Substitutions in a nanobody against ribosomal protein L6

The target was the 50S ribosomal protein L6 from Neorickettsia.

Target sequence: MSRVGESSIDISGLDCSFERSTGVVRFSSGEVSVSHSLPGGIFCEVSAGRIQLSAEDDSMSMLLGLHRSLLNNIACGLRKKFQRRLVLNGVGYKAEVRGRYLILYLGYTHNIKYFIFDAVSITAVKPTELLVESSDKHVLGLVVSDLCSLRRYDPYKGKGIFPSDVVMPRKEAKKK

Starting nanobody, numbered sequentially along the chain: EVQLVESGGGLVQAGGSLRLSCVASGITLSNRVLAWYRQPPGNERDWVATISSYSEIYADSVKGRFTVSRDNAKNTLYLQMNSLEPEDTATYYCWDRRRQIWGQGTLVTVSS

Predicted starting complex, target first:
């Protein structure tokens, strides 16, 4: 037993349309538009600042839930971008934004240039703290993973690039 | 060797359509975050569209006119450009997030 579109999705402040012939849902918010394709048998009703999904039959309930979650993330991200804060901890570790690149000084012989493509925004709140934002939750996760991998957290020294909202464990070096 | 090669550019009249292709070798394009950018003559490279696993995001200047897509079987990224305007004249580049690499570009000229 499942409810059709279990709950509607709040799209207040967004322009939204559904094209039945293609199955495409389009959201617009000022500077950008975002589209998402629904699989056959999943339908979208747009009304009064809300959207609701429905399925052709009950066998599609998992797929309905998946696409409702994806559309809700898009709507949420367009109203308020997803964000994550990263800390650079280590002697001489720092970063700055220079044009379209994030320049990272991580103790290597050469600094690292990371291209800041337009689906993501990176701000150096201070040289040791980055704010990463995106309207696409998946893109945010990938970029955060990219940055953390440039200098993985070392629990013995407490050094690396890691999210500020996670308590990173410390370990003592093993001795005799 | 990893390469991205754009094609499909050319001269087209205003109001016309073109489909650009970006063929990848040495990498598989499925499930990647990919983008199209363009560089108008004498100007900086501008963002056009981004495709992820779940959505396509477009710059306001191309909304409703351009569609980004990919064909996993052909390992190819596409940009369908409709209702072309002279302001769309540029060299178009594809870009792969994971490898941080650009293609060589394909020139699109839209005449009035």
């Amino acid at each position: 037993m499942s409810r059709v579109g279990e709950s509607s999705i709040d799209i207040s402040g967004l322009d939204c349309s559904f094209e039945r012939s293609t199955g495409v849902v389009r959201f617009s918010s000022g500077e950008v538009s975002v589209s998402h394709s629904l699989p056959g048998g999943i339908f979208c009703e747009v009304s009064a600042g809300r959207i609701q999904l429905s399925a052709e039959d009950d066998s599609m309930s998992m797929l309905l839930g998946l696409h409702r979650s994806l559309l809700n993330n898009i709507a949420c991200g367009l109203r308020k971008k997803f964000q994550r804060r990263l800390v650079l901890n280590g002697v001489g570790y720092k970063a700055e934004v220079r044009g379209r690149y994030l320049i990272l000084y991580l103790g290597y012989t050469h600094n690292i240039k990371y291209f800041i493509f337009d689906a993501v925004s990176i701000t150096a709140v201070k040289p040791t703290e980055l704010l990463v934002e995106s309207s696409d939750k998946h893109v945010l996760g990938l970029v955060v993973s990219d940055l953390c991998s440039l200098r993985r957290y070392d629990p013995y020294k407490g050094k690396g690039i890691f999210p500020s909202d996670v308590v990173m464990p410390r370990k003592e070096a093993k001795k005799k | 060797e990893v390469q991205l090669v754009e094609s499909g550019g050319g001269l087209v009249q205003a109001g016309g359509s073109l489909r650009l292709s970006c063929v990848a070798s040495g990498i598989t394009l499925s499930n990647r975050v990919l983008a199209w950018y363009r560089q108008p003559p004498g100007n900086e490279r501008d963002w056009v569209a981004t495709i992820s696993s779940y959505s396509e995001i477009y710059a306001d200047s191309v909304k409703g006119r351009f569609t980004v897509s990919r064909d996993n079987a052909k390992n190819t990224l596409y940009l369908q450009m409709n209702s072309l305007e002279p302001e769309d004249t540029a060299t178009y580049y594809c870009w792969d997030r994971r490898r941080q690499i650009w293609g060589q570009g394909t020139l699109v000229t839209v005449s009035s």

No binding measurements enter this account; every structure and effect was predicted.

The first trial made the substitution Q100L in CDR3. Compared with the starting design, this binder showed a large loss of predicted affinity. Gln100 had rested against the target's Tyr114 and hydrogen-bonded to the backbone of Phe115. A leucine side chain cannot form such a bond, which may explain why no reliable complex emerged. The starting sequence remained the working design.

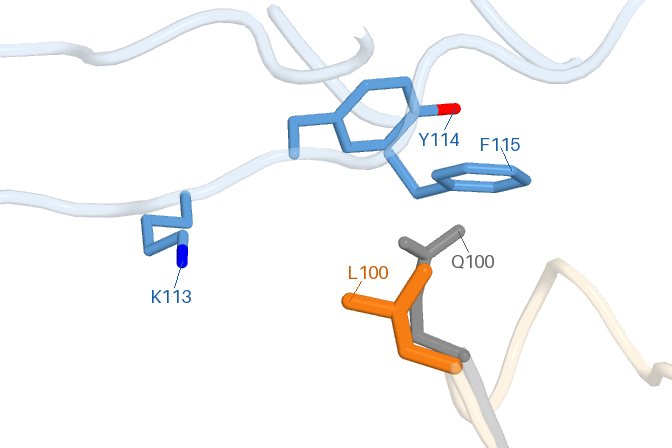
Q100L, overlaid on the earlier pose by target Lys113, Tyr114 and Phe115, with the old side chain gray, the new one orange and target residues blue. Dashes in these pictures mark polar contacts in a single prediction; some don't hold up in repeat predictions, and the text doesn't count them.

Trial 2 introduced W95L, also in CDR3. Here the substitution sharply lowered predicted binding. Trp95 had lain against the target's Phe115 and Phe117, and the variant could not be placed with confidence. Leucine, though hydrophobic, probably offered these rings too little surface. Tryptophan stayed.

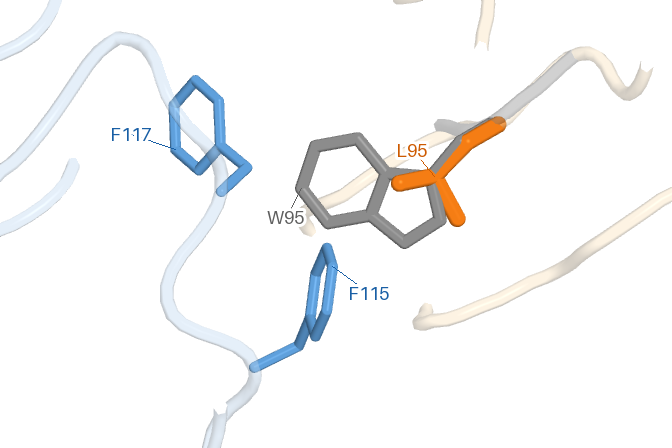
W95L, overlaid on the earlier pose, with target Phe115 and Phe117.

Trial 3 combined V33L in CDR1 with W95Y. What the pair did was greatly reduce modelled binding, again leaving the pose uncertain. Val33 had fitted against the target's Phe117 and Val139. Leucine may have crowded that spot, or tyrosine may have been too small to replace tryptophan. Neither was kept.

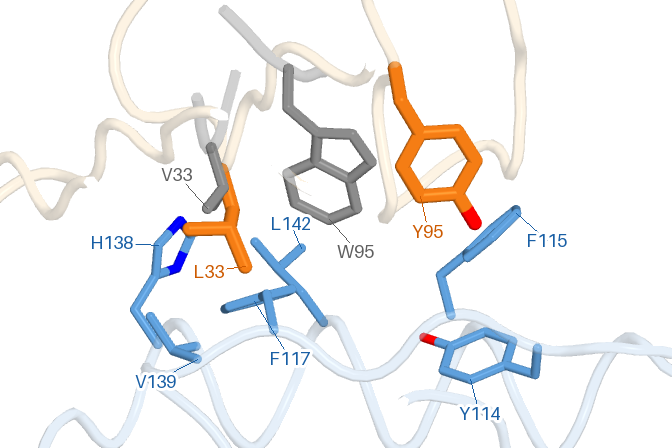
V33L and W95Y near target Phe115, Phe117, Val139 and Leu142.

Trial 4 turned to CDR2. With E56Q, predicted binding improved. Gln56 kept the backbone-to-backbone hydrogen bond with the target's Ser35, in a strand, but lost the additional bond that glutamate had made to it. The binder's Ile57 also lost contact with target Val32. These losses did not explain the gain, although removing a negative charge may have helped. The variant became the working design.

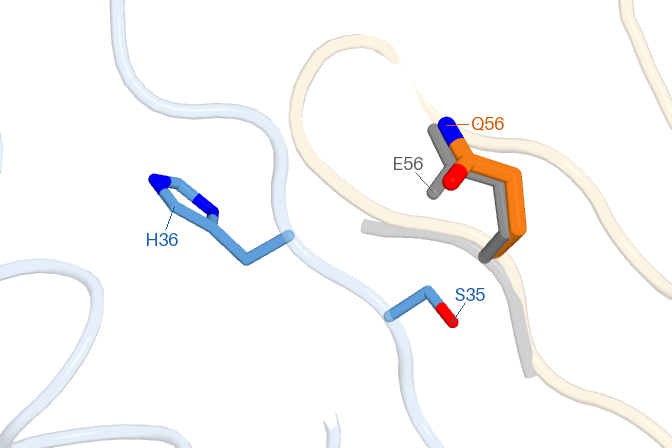
E56Q beside target Ser35 and His36.

Trial 5 paired Y54L and Y58F in CDR2. Binding with these substitutions was predicted to worsen, and both were dropped. Leu54 still packed against the target's His36 and Leu70 but lacked the backbone hydrogen bond that Tyr54 had made to His36. Phe58 preserved the backbone pairing with target Ser33. This suggested position 54 as the cause, though it was not tested alone.

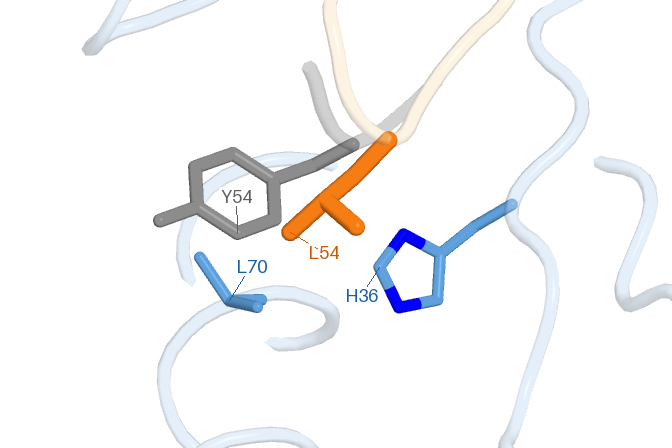
Y54L with target His36 and Leu70.

Trial 6 made T50M and I57L, both in CDR2. Relative to the working design, the binder carrying them showed essentially no change in predicted affinity. Thr50 had only grazed the target's Phe117, whereas the longer methionine packed against Phe117 and Ala119. Leu57 met target Val34 as isoleucine had. The added hydrophobic contact brought no net benefit, and the working design stood.

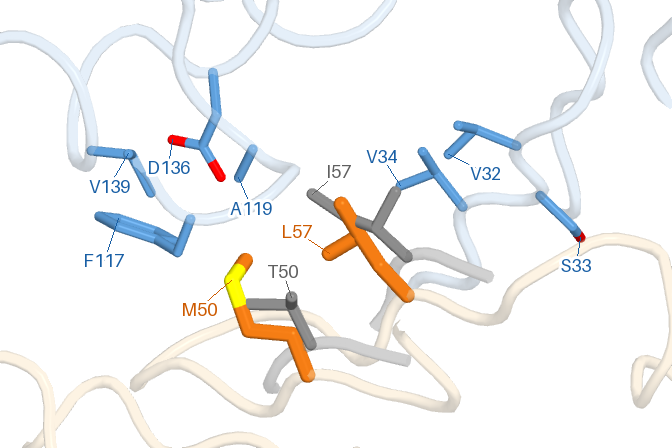
T50M and I57L near target Val34, Phe117 and Ala119.

Trial 7 tested R99A in CDR3. Here the substitution kept computed binding steady. Neither arginine nor alanine made lasting contact with the target, so the long, charged side chain appeared dispensable. The change was not adopted.

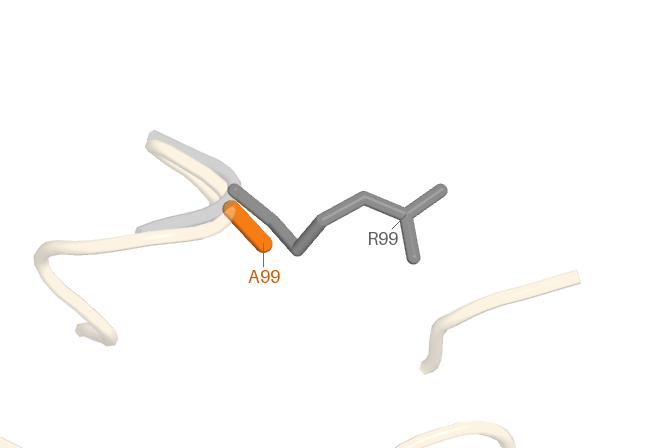
R99A, with no target residue near enough to be drawn.

Trial 8 brought together S55G and I57M in CDR2. Their effect was to reduce predicted binding greatly, with no dependable pose. Ser55 had lightly touched the target's Val34 and Ser35, and Ile57 had packed against Val34. Glycine frees the backbone and methionine is more flexible than isoleucine, so either might have loosened the segment that paired with the target strand. Both were discarded.

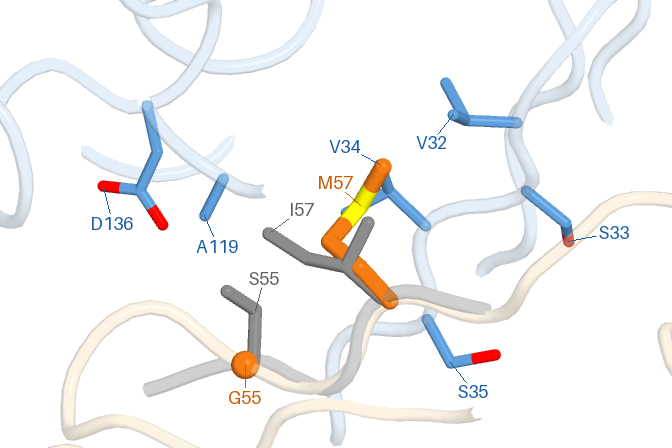
S55G and I57M, overlaid on the earlier pose, near target Val34 and Ser35.

Trial 9 made S52T in CDR2 and R97Q in CDR3. For this pair, predicted binding improved. Ser52 had brushed the target's Asp136, and threonine, with its extra methyl group, also brushed Val139. Gln97 stayed against target Phe117, lost arginine's contact with Leu142, and replaced the salt bridge to Asp146 with a hydrogen bond. A positive charge thus seemed unnecessary there, though neither substitution could be credited alone. Both entered the working design.

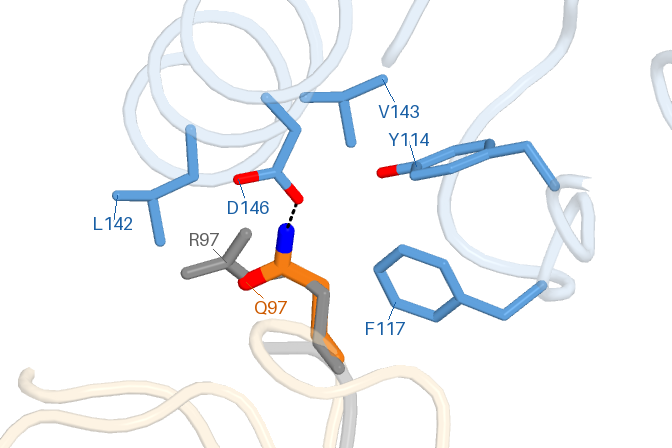
R97Q with target Phe117, Leu142 and Asp146.

Trial 10 combined the reversion T52S with R98P in CDR3. Modelled binding with this pair worsened greatly, and no trustworthy complex was found. Thr52 had made only light contacts with the target's Asp136 and Val139, as had Arg98 with Asp146. Since earlier designs had accommodated Ser52, the likelier cause was proline, which restricts the backbone and could have distorted the loop. Neither was retained.

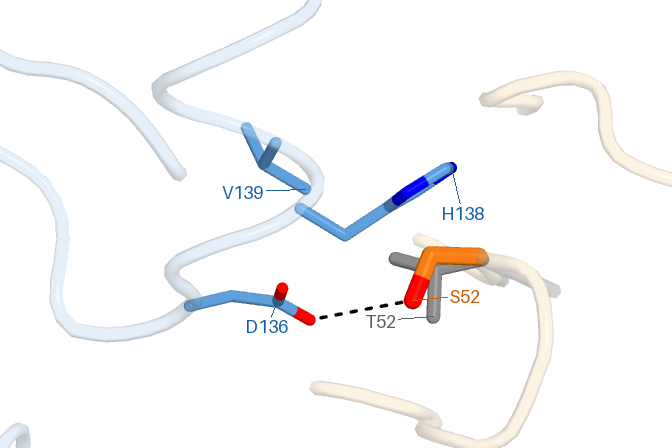
T52S near target Asp136, His138 and Val139.

Trial 11 placed N31G in CDR1. In comparison with the working design, the variant showed about the same predicted affinity. Position 31 had no persistent contact with the target before or after, which probably explained the tolerance. Asparagine was left in place.

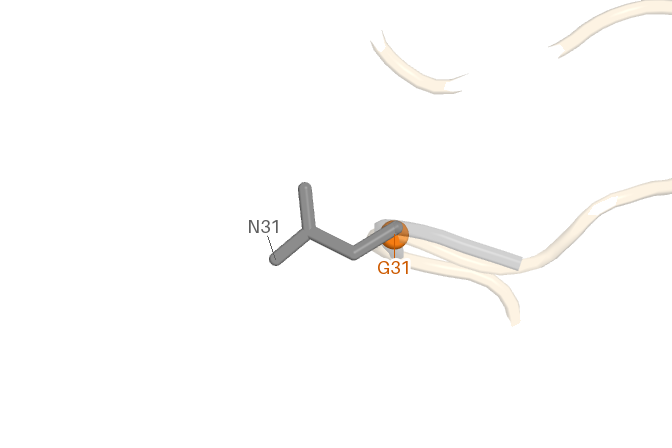
N31G, with no target residue within drawing distance.

Trial 12 introduced V33R in CDR1 and S53G in CDR2. Here the substitutions lowered predicted binding steeply. Arg33 formed salt bridges with the target's Asp118 and Asp136 and still touched Val139, but gave up valine's packing against Phe117 and Leu142. Gly53 lost serine's faint contact with target His138.

The rest of the interface shifted too. The binder's Trp47 and Thr50 gained hydrogen bonds to target Asp118, while its Arg45, Tyr54 and Gln97 lost theirs to target Arg100, His36 and Asp146, respectively. The new polar contacts apparently could not make up for placing a long, charged residue on a hydrophobic patch, though glycine may have contributed. The pair was rejected.

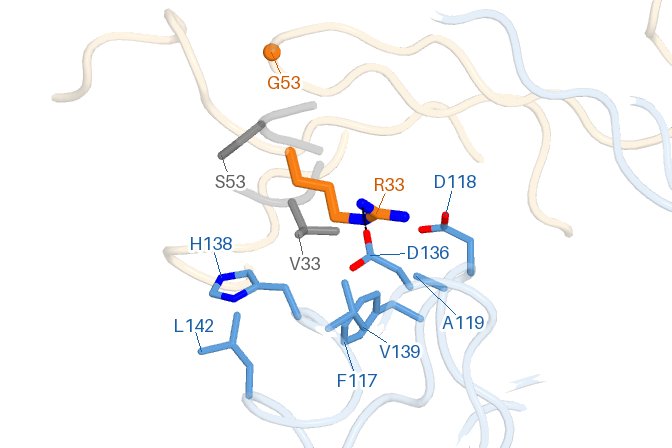
V33R and S53G among target Phe117, Asp118, Asp136, His138, Val139 and Leu142.

Trial 13 made Q97R and R99Y in CDR3. What these did was leave computed binding much as it was. Arg97 recovered its contact with the target's Leu142 and its salt bridge to Asp146, while Tyr99, like the other residues tried there, made no stable contact. This hinted that Thr52 had mattered in trial 9, although the accompanying tyrosine left that uncertain. The working design was unchanged.

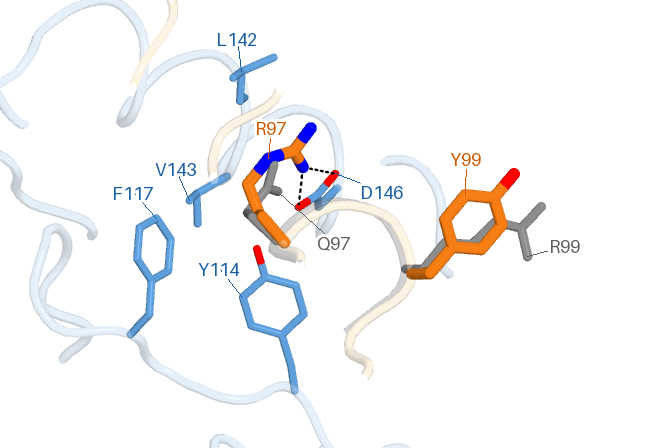
Q97R and R99Y, with target Phe117, Leu142 and Asp146.

Trial 14 paired Q56A in CDR2 with R98Y in CDR3. In this case, predicted binding suffered badly, and the binder had no well-defined placement. Gln56 had bonded to the target's Ser35 through its backbone, as alanine in principle could, and Arg98 had only skimmed Asp146. These contacts did not explain so large a loss, but both replacements of Arg98 had now appeared in much poorer variants. Neither substitution was kept.

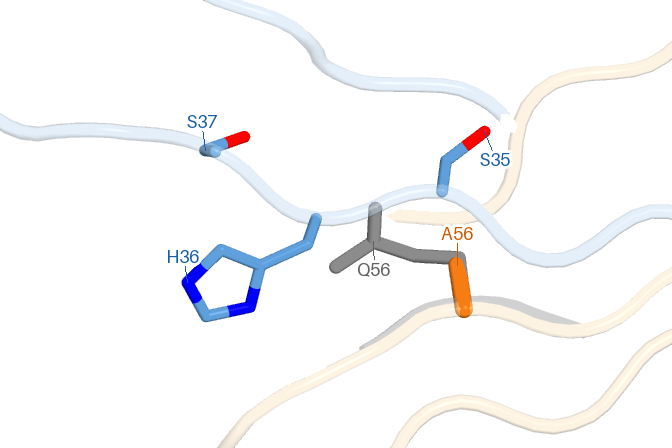
Q56A, overlaid on the earlier pose, beside target Ser35, His36 and Ser37.

Trial 15 made I57V and Y58E in CDR2. Binding with them was predicted to worsen greatly. Val57 still met the target's Val34, but Glu58 formed a salt bridge with target Arg26 in place of tyrosine's backbone pairing with Ser33. In the binder's framework, Asp60 lost its backbone bond to target Glu31, and Trp47 lost contact with Val32. The strand pairing seemed to have been worth more than the new salt bridge, and both substitutions were set aside.

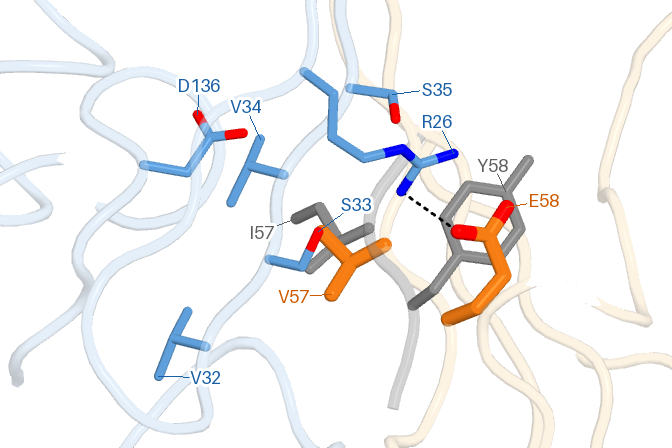
I57V and Y58E near target Arg26, Val32, Ser33 and Val34.

Trial 16 combined S55N in CDR2 with Q97N in CDR3. Compared with the working design, this binder showed a gain in predicted affinity. Where Ser55 had made only glancing contacts, Asn55 packed against the target's Val34 and Ile74 and hydrogen-bonded to His36 and Asp136, as suits an amide that can both donate and accept. Asn97 stayed on target Phe117 but bonded to Tyr114 instead of Asp146. The binder's Arg98 now formed a salt bridge with Asp146, and its Tyr54 packed against target His138. Both substitutions were adopted, with their separate contributions unresolved.

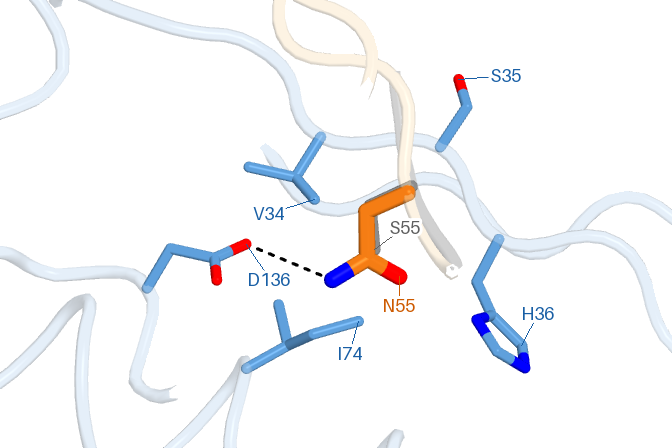
S55N with target Val34, Ser35, His36, Ile74 and Asp136.

This variant was the best overall. It differed from the start by S52T, S55N, E56Q and R97N, and was predicted to bind far better, with a confidently modelled interface.

Final sequence: EVQLVESGGGLVQAGGSLRLSCVASGITLSNRVLAWYRQPPGNERDWVATITSYNQIYADSVKGRFTVSRDNAKNTLYLQMNSLEPEDTATYYCWDNRRQIWGQGTLVTVSS

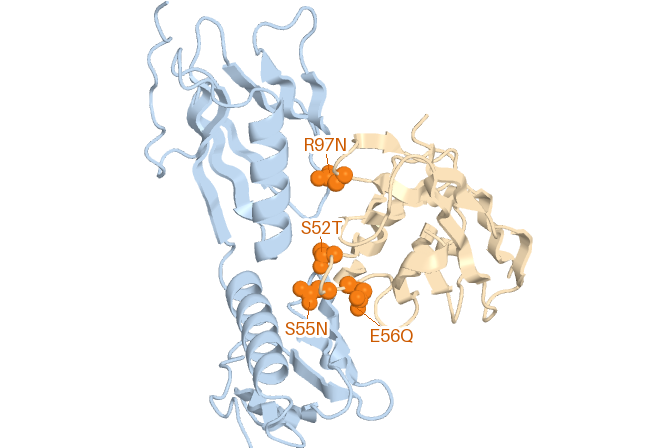
The final complex, with the target pale blue, the binder pale orange and side chains that differ from the start as orange spheres.

The predictions favored a binder that covered the target's Phe115 and Phe117 with a large aromatic residue, Trp95, and fitted a small hydrophobic one, Val33, against Phe117, Val139 and Leu142. Beside these, polar Gln100 bonded to the target's backbone at Phe115. They also favored backbone pairing of the binder's Gln56, Tyr58 and Asp60 with target Ser35, Ser33 and Glu31, supported by isoleucine, or perhaps leucine, at 57 and by Tyr54. The best design had threonine at 52, neutral amides at 55, 56 and 97, and Arg98 facing target Asp146. Framework residues Tyr37, Trp47 and Trp102, never varied, added contacts around target Asp118 and Phe115, while binder positions 31 and 99 tolerated change.

The predictions argued against shrinking Trp95 or putting leucine at 100. Less certainly, because the substitutions came in pairs, they disfavored larger residues at 33, leucine at 54, glycine at 55, replacing Arg98, and salt bridges gained at the expense of hydrophobic packing or backbone pairing.